Target, a bacterial cupin type-2 domain-containing protein: MAASQQDLPDDWHRPLRHVRADELSADTGQTAGMTRREAVSAQTVGAQRLWMGQTHVAPHTGSGDHHHGDSETAIHVLRGHPEFVFAEGGVEVRLATGPGDYVFVPPFTPHREENPHDDEAVVVIARSSQEAIVVNLPGLLPEGHGADD

Starting binder, a 75-residue minibinder: GSLSAEEMERAVRELVRHLTPEEQREYEKMMRYYDRPGGDALARAAGGDSDEYFYYIYYDLRHFQEQREERRRRQ

Here is the predicted structure of the unmutated complex.
């Protein structure tokens, strides 16, 4: 038997929230050449755990080396051919992607994103935290490891 | 230039001494992740060298310090 309306918190009956493609939140925290907009977040729809947004990556643009702490990140490539660089077995590994692909970044995994092409790349990002956790590194590997001259 | 493995280990120990309680909890989550059976992503990235382990931990801890400094500047 369902509880009476008087016994339920006001948020018990919160409606389904719809964010139209032309209503994405104002862009904050810009990296040069990377424009990010929120779709599903605490700010836009009152989400508590999920964050989802869209990033436009200009031609010949890349991030620094970093990881996202305890946050999990899922990436879906909507347009373009972004590349992801990470470390495995003591060397840098480059993963090329295309439209329709998915990438999962586990917690604490050092990587970077690059768009080395002449066309804009567009990715959808979902993450497990509201805050954008970015822990910067000077490189994917310690100096001198796998990168000897 | 860069810190030696021994210098990084010493720096890590010093940074841990000064963590806030909140940072200590995050550090403990981080360390559990790094110590998981079957290797973690960082151990696999570094090729299993335990000295390079402190490279990643050091920059994680520096991030806590940077966060504190940012909060102070914002007043």

The site is mostly loops. Binder helix 2 meets the target's D70, P107 and F108, helix 3 meets its A87, G89, G90 and P110, and helix 4 follows its V134 to H145 stretch and reaches its H67. All structures and binding effects here are predictions from modelled interfaces, not measurements.

The first step, K29Q/Y59V, would make binding far weaker on this prediction. Binder K29 forms a salt bridge with target D70, and binder Y59 lies against target L137 and P138. The edits remove a charge and a ring, and no reliable complex emerges to show which matters.

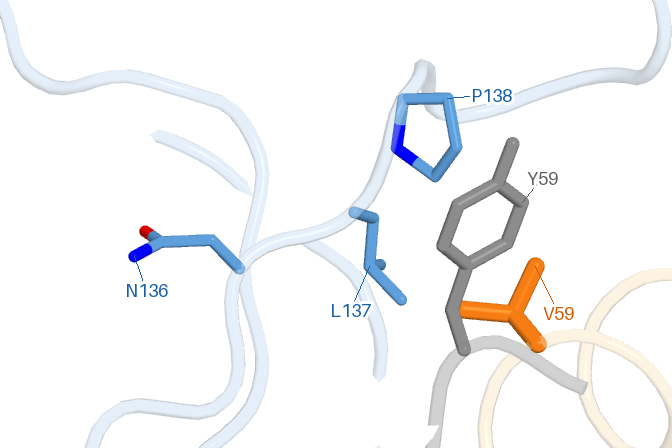
Y59V near target N136, L137 and P138, with the old side chain gray, the new one orange and target residues blue. Throughout, dashed lines are the polar contacts of just the one model drawn; the text follows the consensus of the predictions, so the two can differ.

For L42I/R44E/Y55F/Y59G, predicted binding is greatly weakened. Binder L42 rests on target P110, and R44 bonds to target G89 through its backbone. On helix 4, Y55F removes the hydroxyl from a residue that hydrogen-bonds to target G139, and Y59G removes a whole side chain. The binder cannot be placed reliably, so the cause stays open.

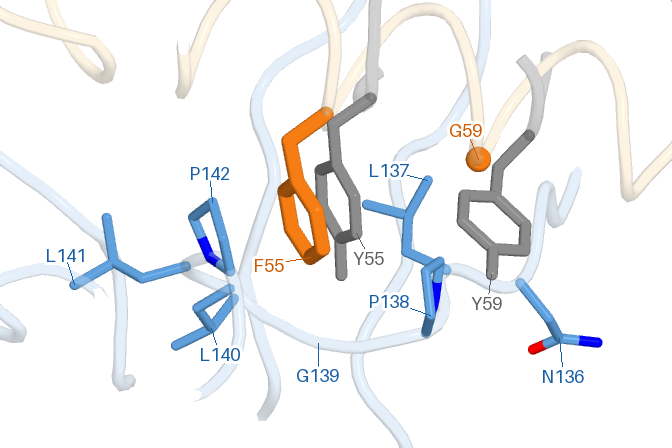
Y55F/Y59G beside target N136 to P142.

D60T is a predicted gain for binding. Aspartate on helix 4 hydrogen-bonds to target H67; threonine keeps that bond and also nestles against the histidine. Its methyl group plausibly adds a close fit to the polar contact. This design becomes the running best.

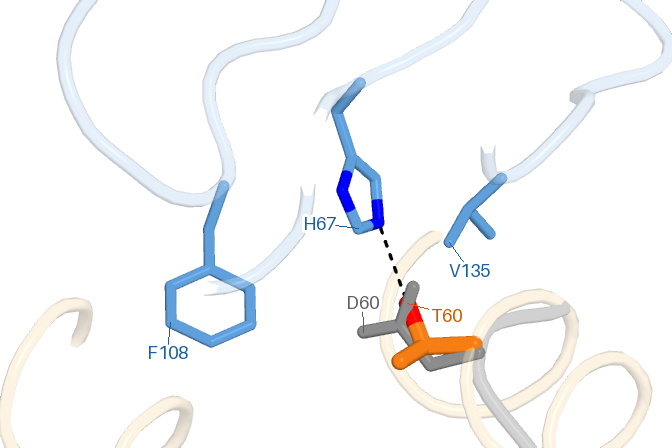
D60T with target H67, F108 and V135.

Upon Y34W/L42E/Y56T/T60N, the complex is predicted to form far less readily. Binder Y34 and Y56 each combine ring contact with a backbone hydrogen bond, the former at target F108, the latter around target P110, L137 and L140. Both are replaced, along with the threonine at target H67, while binder position 42 gains a charge. No dependable structure separates these effects.

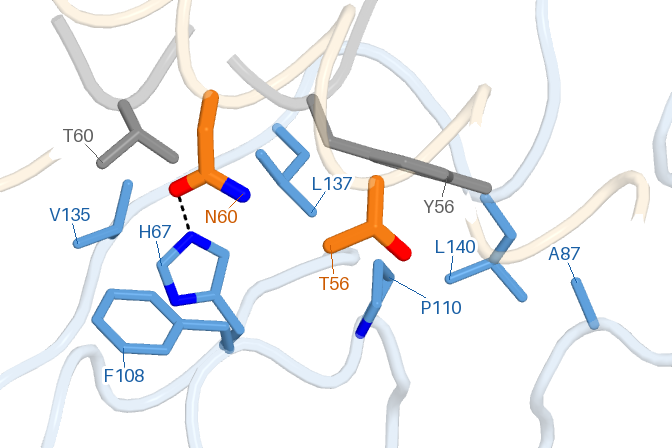
Y56T/T60N near target H67, P110, L137 and L140.

E52V/Y55W/Y59N/H63V is likely neutral for binding relative to the running best, which stays. On helix 4, V52 adds contact with target P142, and V63 still meets target V135. W55 covers the same surface as tyrosine without the hydrogen bond, while N59 keeps target P138 but loses L137. Gains and losses may cancel.

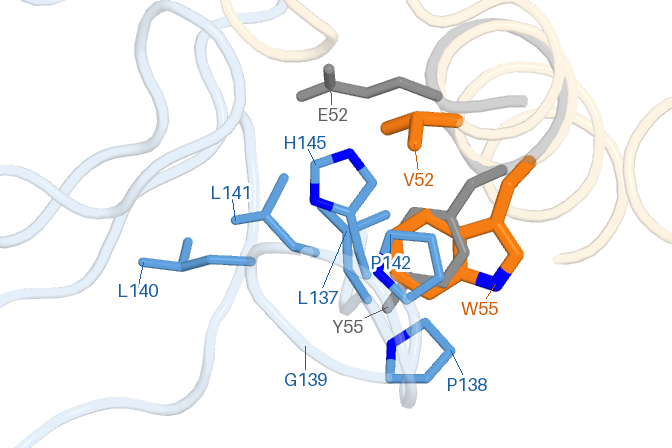
Y55W/E52V beside target L137 to P142 and H145.

Following E52M, computed affinity is maintained. Glutamate touches only target H145, whereas methionine also reaches G90, L141 and P142. The broader contact brings no clear benefit, and the edit is dropped.

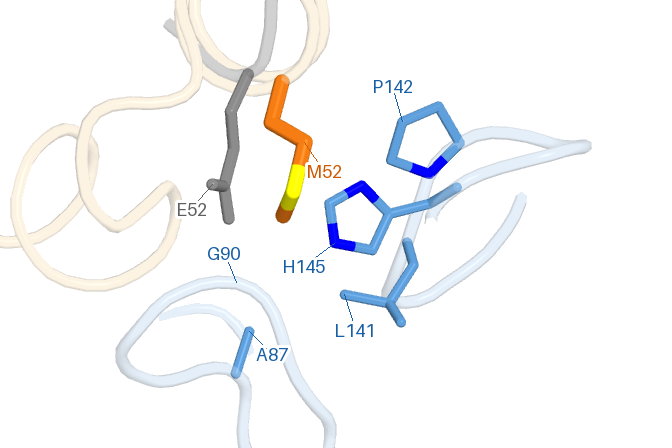
E52M with target G90, L141, P142 and H145.

On this prediction, S2E/E52I would make binding stronger. Binder I52 sits against target L141, P142 and H145, a largely nonpolar patch suited to isoleucine. Near the binder's N-terminus, E2 makes closer contact with target E143 than serine does, despite their like charges. Neither edit is isolated, and both enter the running best.

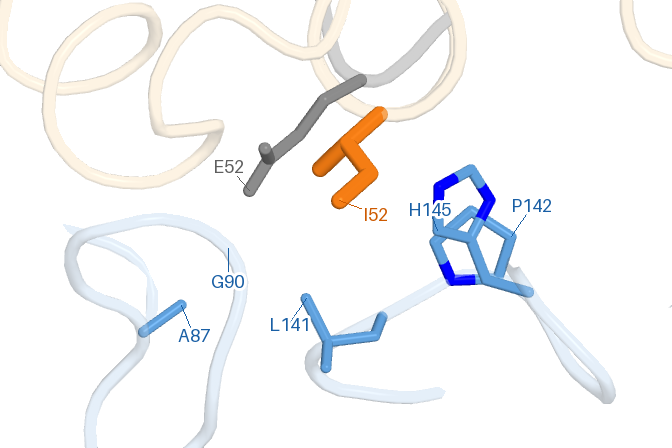
E52I with target L141, P142 and H145.

Y33I leaves predicted binding unchanged. Tyrosine on helix 2 spans target P107 and F108, while isoleucine reaches only F108. The ring seems dispensable here, but the edit is not kept.

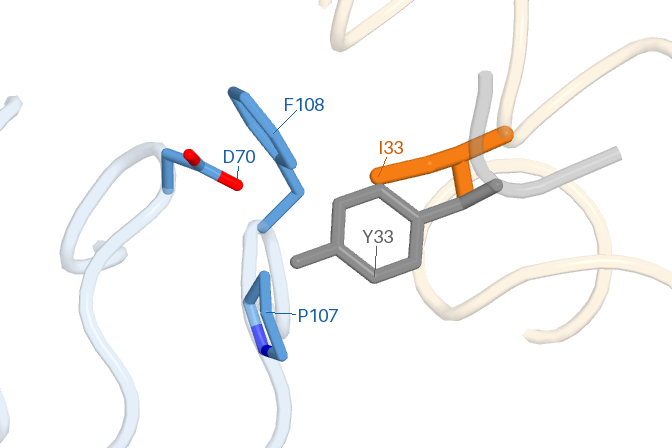
Y33I near target D70, P107 and F108.

A45R/Y53F is binding-neutral in the model. Alanine on helix 3 tucks against target A87 and P110. Arginine gives up that fit but makes backbone hydrogen bonds with target E88 and G89, which need no particular side chain. Binder position 53 stays off the target.

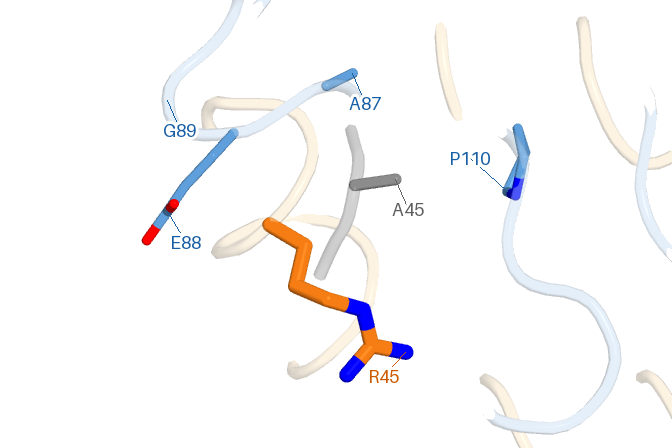
A45R with target A87, E88, G89 and P110.

Upon E2H/Y33I/A41Q/Y59V, the modelled complex forms less readily. Binder H2 still touches target E143, Q41 extends from target F108 to P106 and P107, and V59 still meets target L137 and P138. Binder I33 loses contact, although that edit is harmless alone. The contacts do not clearly explain the decline.

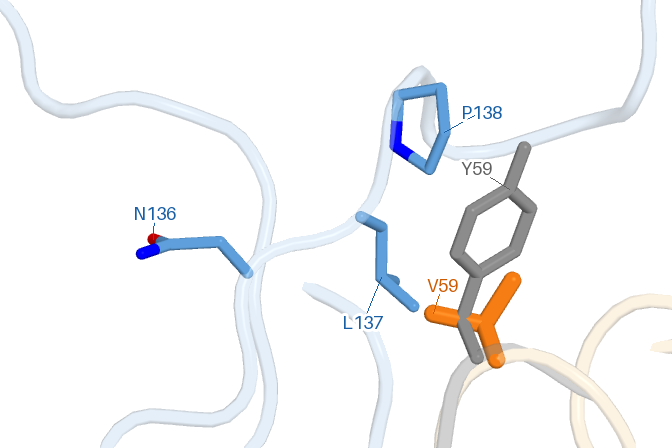
Y59V beside target N136, L137 and P138.

Y33K/D49A is likely neutral for binding the target. Lysine's long chain lies along target P107 and F108 much as the ring does, and it hydrogen-bonds to P107 and T109. The binder's loop residue 49 loses its hydrogen bond to target H145, with no net cost for the pair.

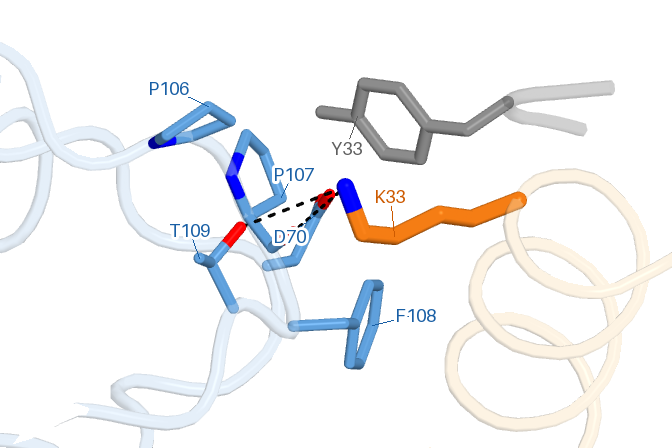
Y33K with target D70 and P106 to T109.

Predicted affinity is maintained following E9K/Y33I/A45R/H63W. Binder W63 extends from target V135 to I133 and bonds to the V134 backbone, while I33 retains only target F108. Binder R45 loses contact, and position 9 has none either way. The running best stands.

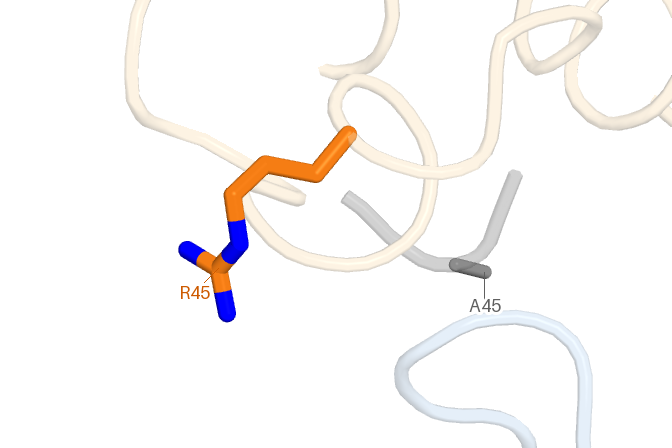
A45R, with the old binder laid onto the new pose and no target residue close enough to draw.

M30F/Y33P/A46V/Y55D would make binding far weaker on this prediction. Binder D55 puts a charge on a nonpolar patch, keeping target P138 but losing L141, P142 and the G139 bond. Proline may distort binder helix 2, and position 33 loses contact. Binder F30 still meets target F108, V46 is clear of the target, and the whole binder sits differently.

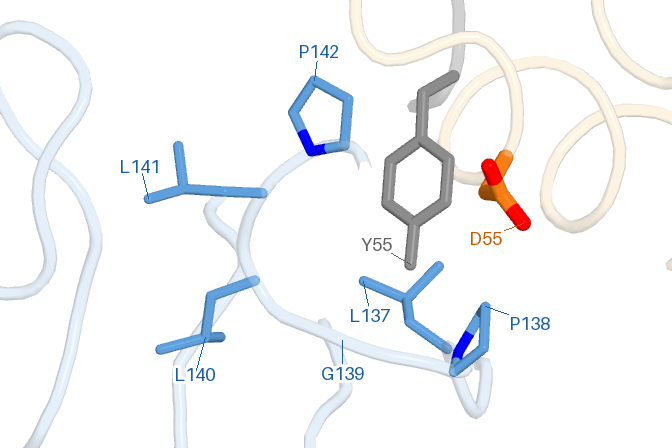
Y55D beside target L137 to P142.

With M30F/A45S, predicted binding is weakened. Binder F30 touches target F108 as methionine does. Serine keeps alanine's fit against target A87 and P110 and bonds to the A87 backbone, though the G89 bond goes. Since position 45 tolerates even arginine, the rigid ring at 30 is a reasonable but unproven suspect.

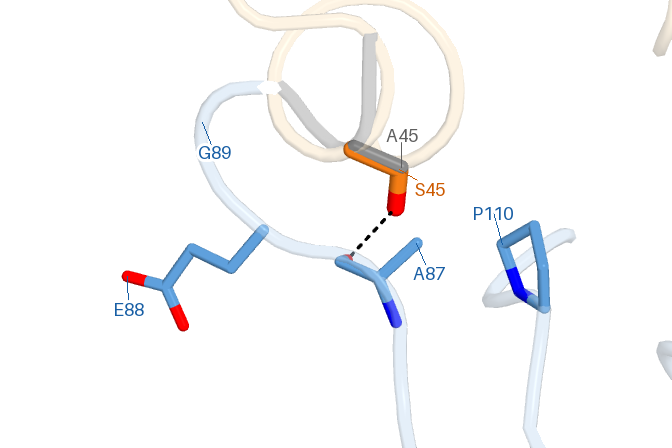
A45S with target A87, E88, G89 and P110.

K29R/M30D/R44Y/D49L is a large predicted loss for binding. Binder R29 leaves target D70, and the charged D30 only grazes the hydrophobic target F108. Binder Y44 gives up a salt bridge to target E88 and a backbone bond to G89, and L49 cannot hydrogen-bond to target H145. The binder moves, and no single loss can be blamed.

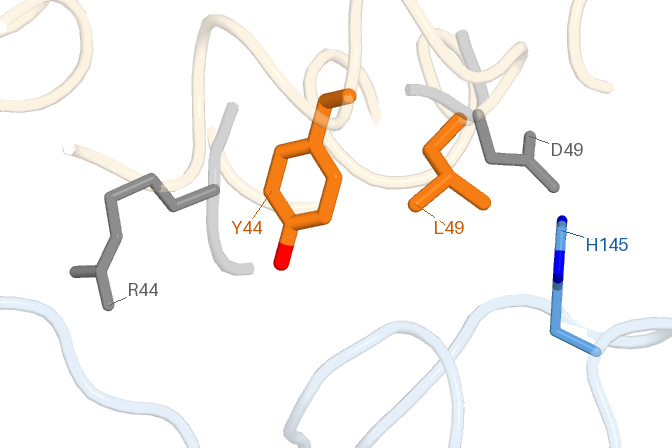
R44Y/D49L near target H145, with the old binder laid onto the new pose.

Upon Y55M, the complex is expected to form as readily. Methionine keeps target L141 and P142 but gives up P138 and the G139 hydrogen bond. This suggests that nonpolar cover matters more here than the hydroxyl. Tyrosine is retained.

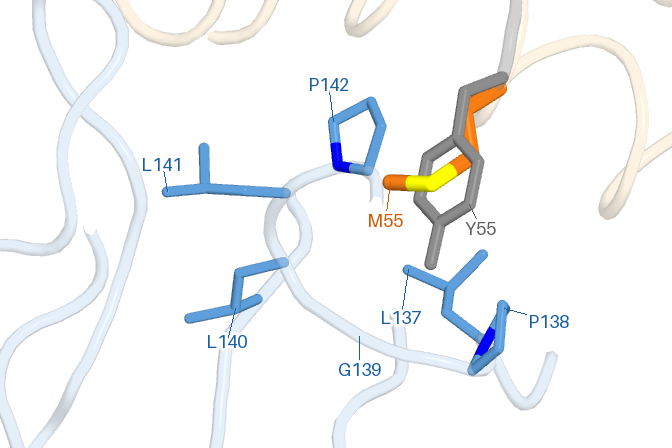
Y55M beside target L137 to P142.

R44Q/A45R/D51G/Y55L is likely neutral relative to the running best. Binder L55 covers target P138, L141 and P142, again without a hydrogen bond, and G51 just brushes P142. Binder Q44 and R45 both leave the target, so these helix 3 contacts appear expendable.

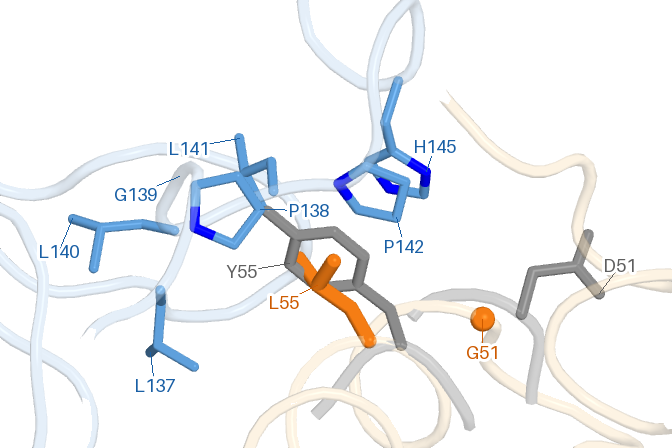
Y55L/D51G beside target L137 to P142 and H145.

Computed affinity falls sharply following A46E/D49G/Y55H/Y56F. The smaller, more polar H55 touches only target P142. Binder F56 stays against target P110 and L137 but has no hydroxyl to bond with the L140 backbone. Binder E46 and G49 make no lasting contact, and the binder settles in a different position. The two tyrosine edits are plausible causes, though neither is isolated.

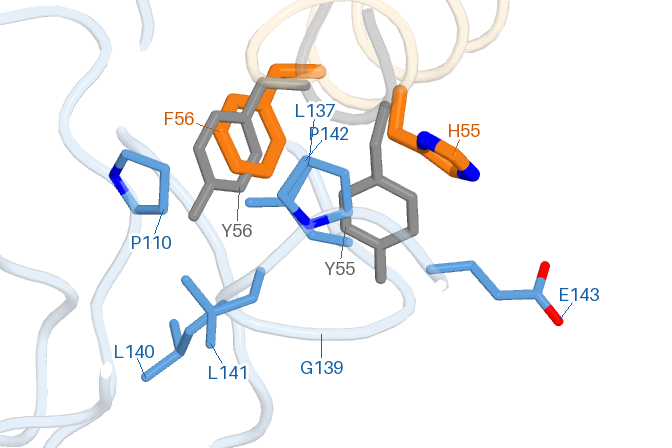
Y56F/Y55H with target P110, L137 and G139 to E143.

On this prediction, L3P/E26R/D49L/R72E would make binding stronger. Reversing the charge at position 26 on binder helix 2 creates a salt bridge with target E131. Binder positions 3 and 72 stay off the target, and L49 loses the bond to target H145. The new bridge is the most evident explanation, but it is not tested alone. All four edits are carried forward.

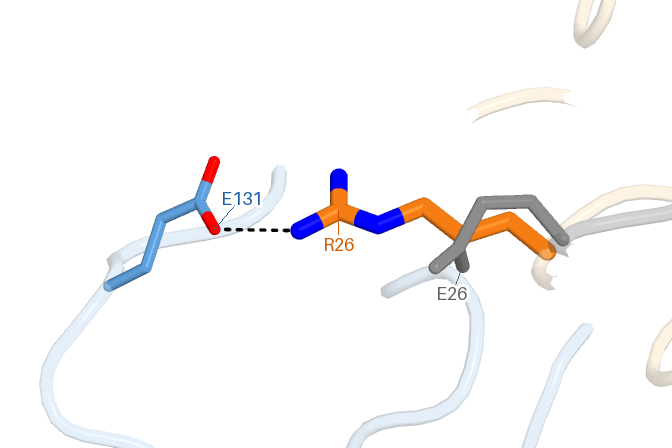
E26R with target E131.

The overall best carries S2E/L3P/E26R/D49L/E52I/D60T/R72E and is predicted to bind far better than the start, with a confidently modelled interface.

Final binder: GEPSAEEMERAVRELVRHLTPEEQRRYEKMMRYYDRPGGDALARAAGGLSDIYFYYIYYTLRHFQEQREERERRQ

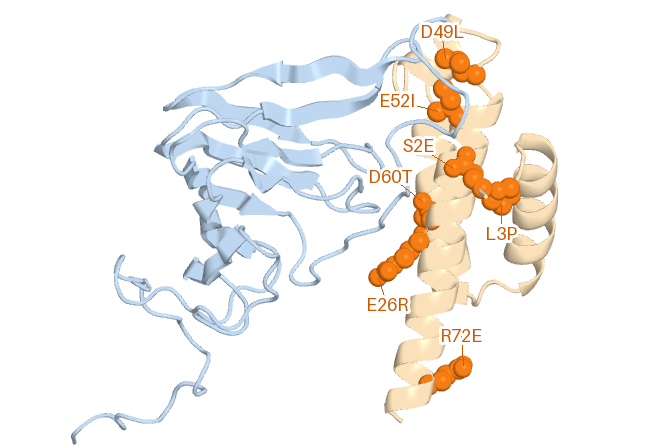
The final complex, with the target pale blue, the binder pale orange and side chains that differ from the start as orange spheres.

The predictions favor a binder whose helix 4 lays nonpolar side chains along the target's L137 to P142 loop. Binder position 55 accepts tyrosine, tryptophan, methionine or leucine, while designs with aspartate or histidine there fare badly, as does the one with phenylalanine among other edits. Tyrosine is the safest choice at binder 56 and 59, although asparagine at 59 is tolerated in one combination. Isoleucine suits binder 52, but hydrophobicity there is not enough by itself. Threonine at binder 60, both bonding to and touching target H67, is the only gain traced to a single edit.

On binder helix 2, the models favor M30 and Y34 against target F108, with R26 and K29 facing the acidic target E131 and D70. Binder positions 33, 44, 45, 49 and 63 are more forgiving. The edits to avoid, judging only from combinations, are charge or phenylalanine at 30, proline at 33, replacing K29 or Y56, and shrinking Y59 to valine or glycine.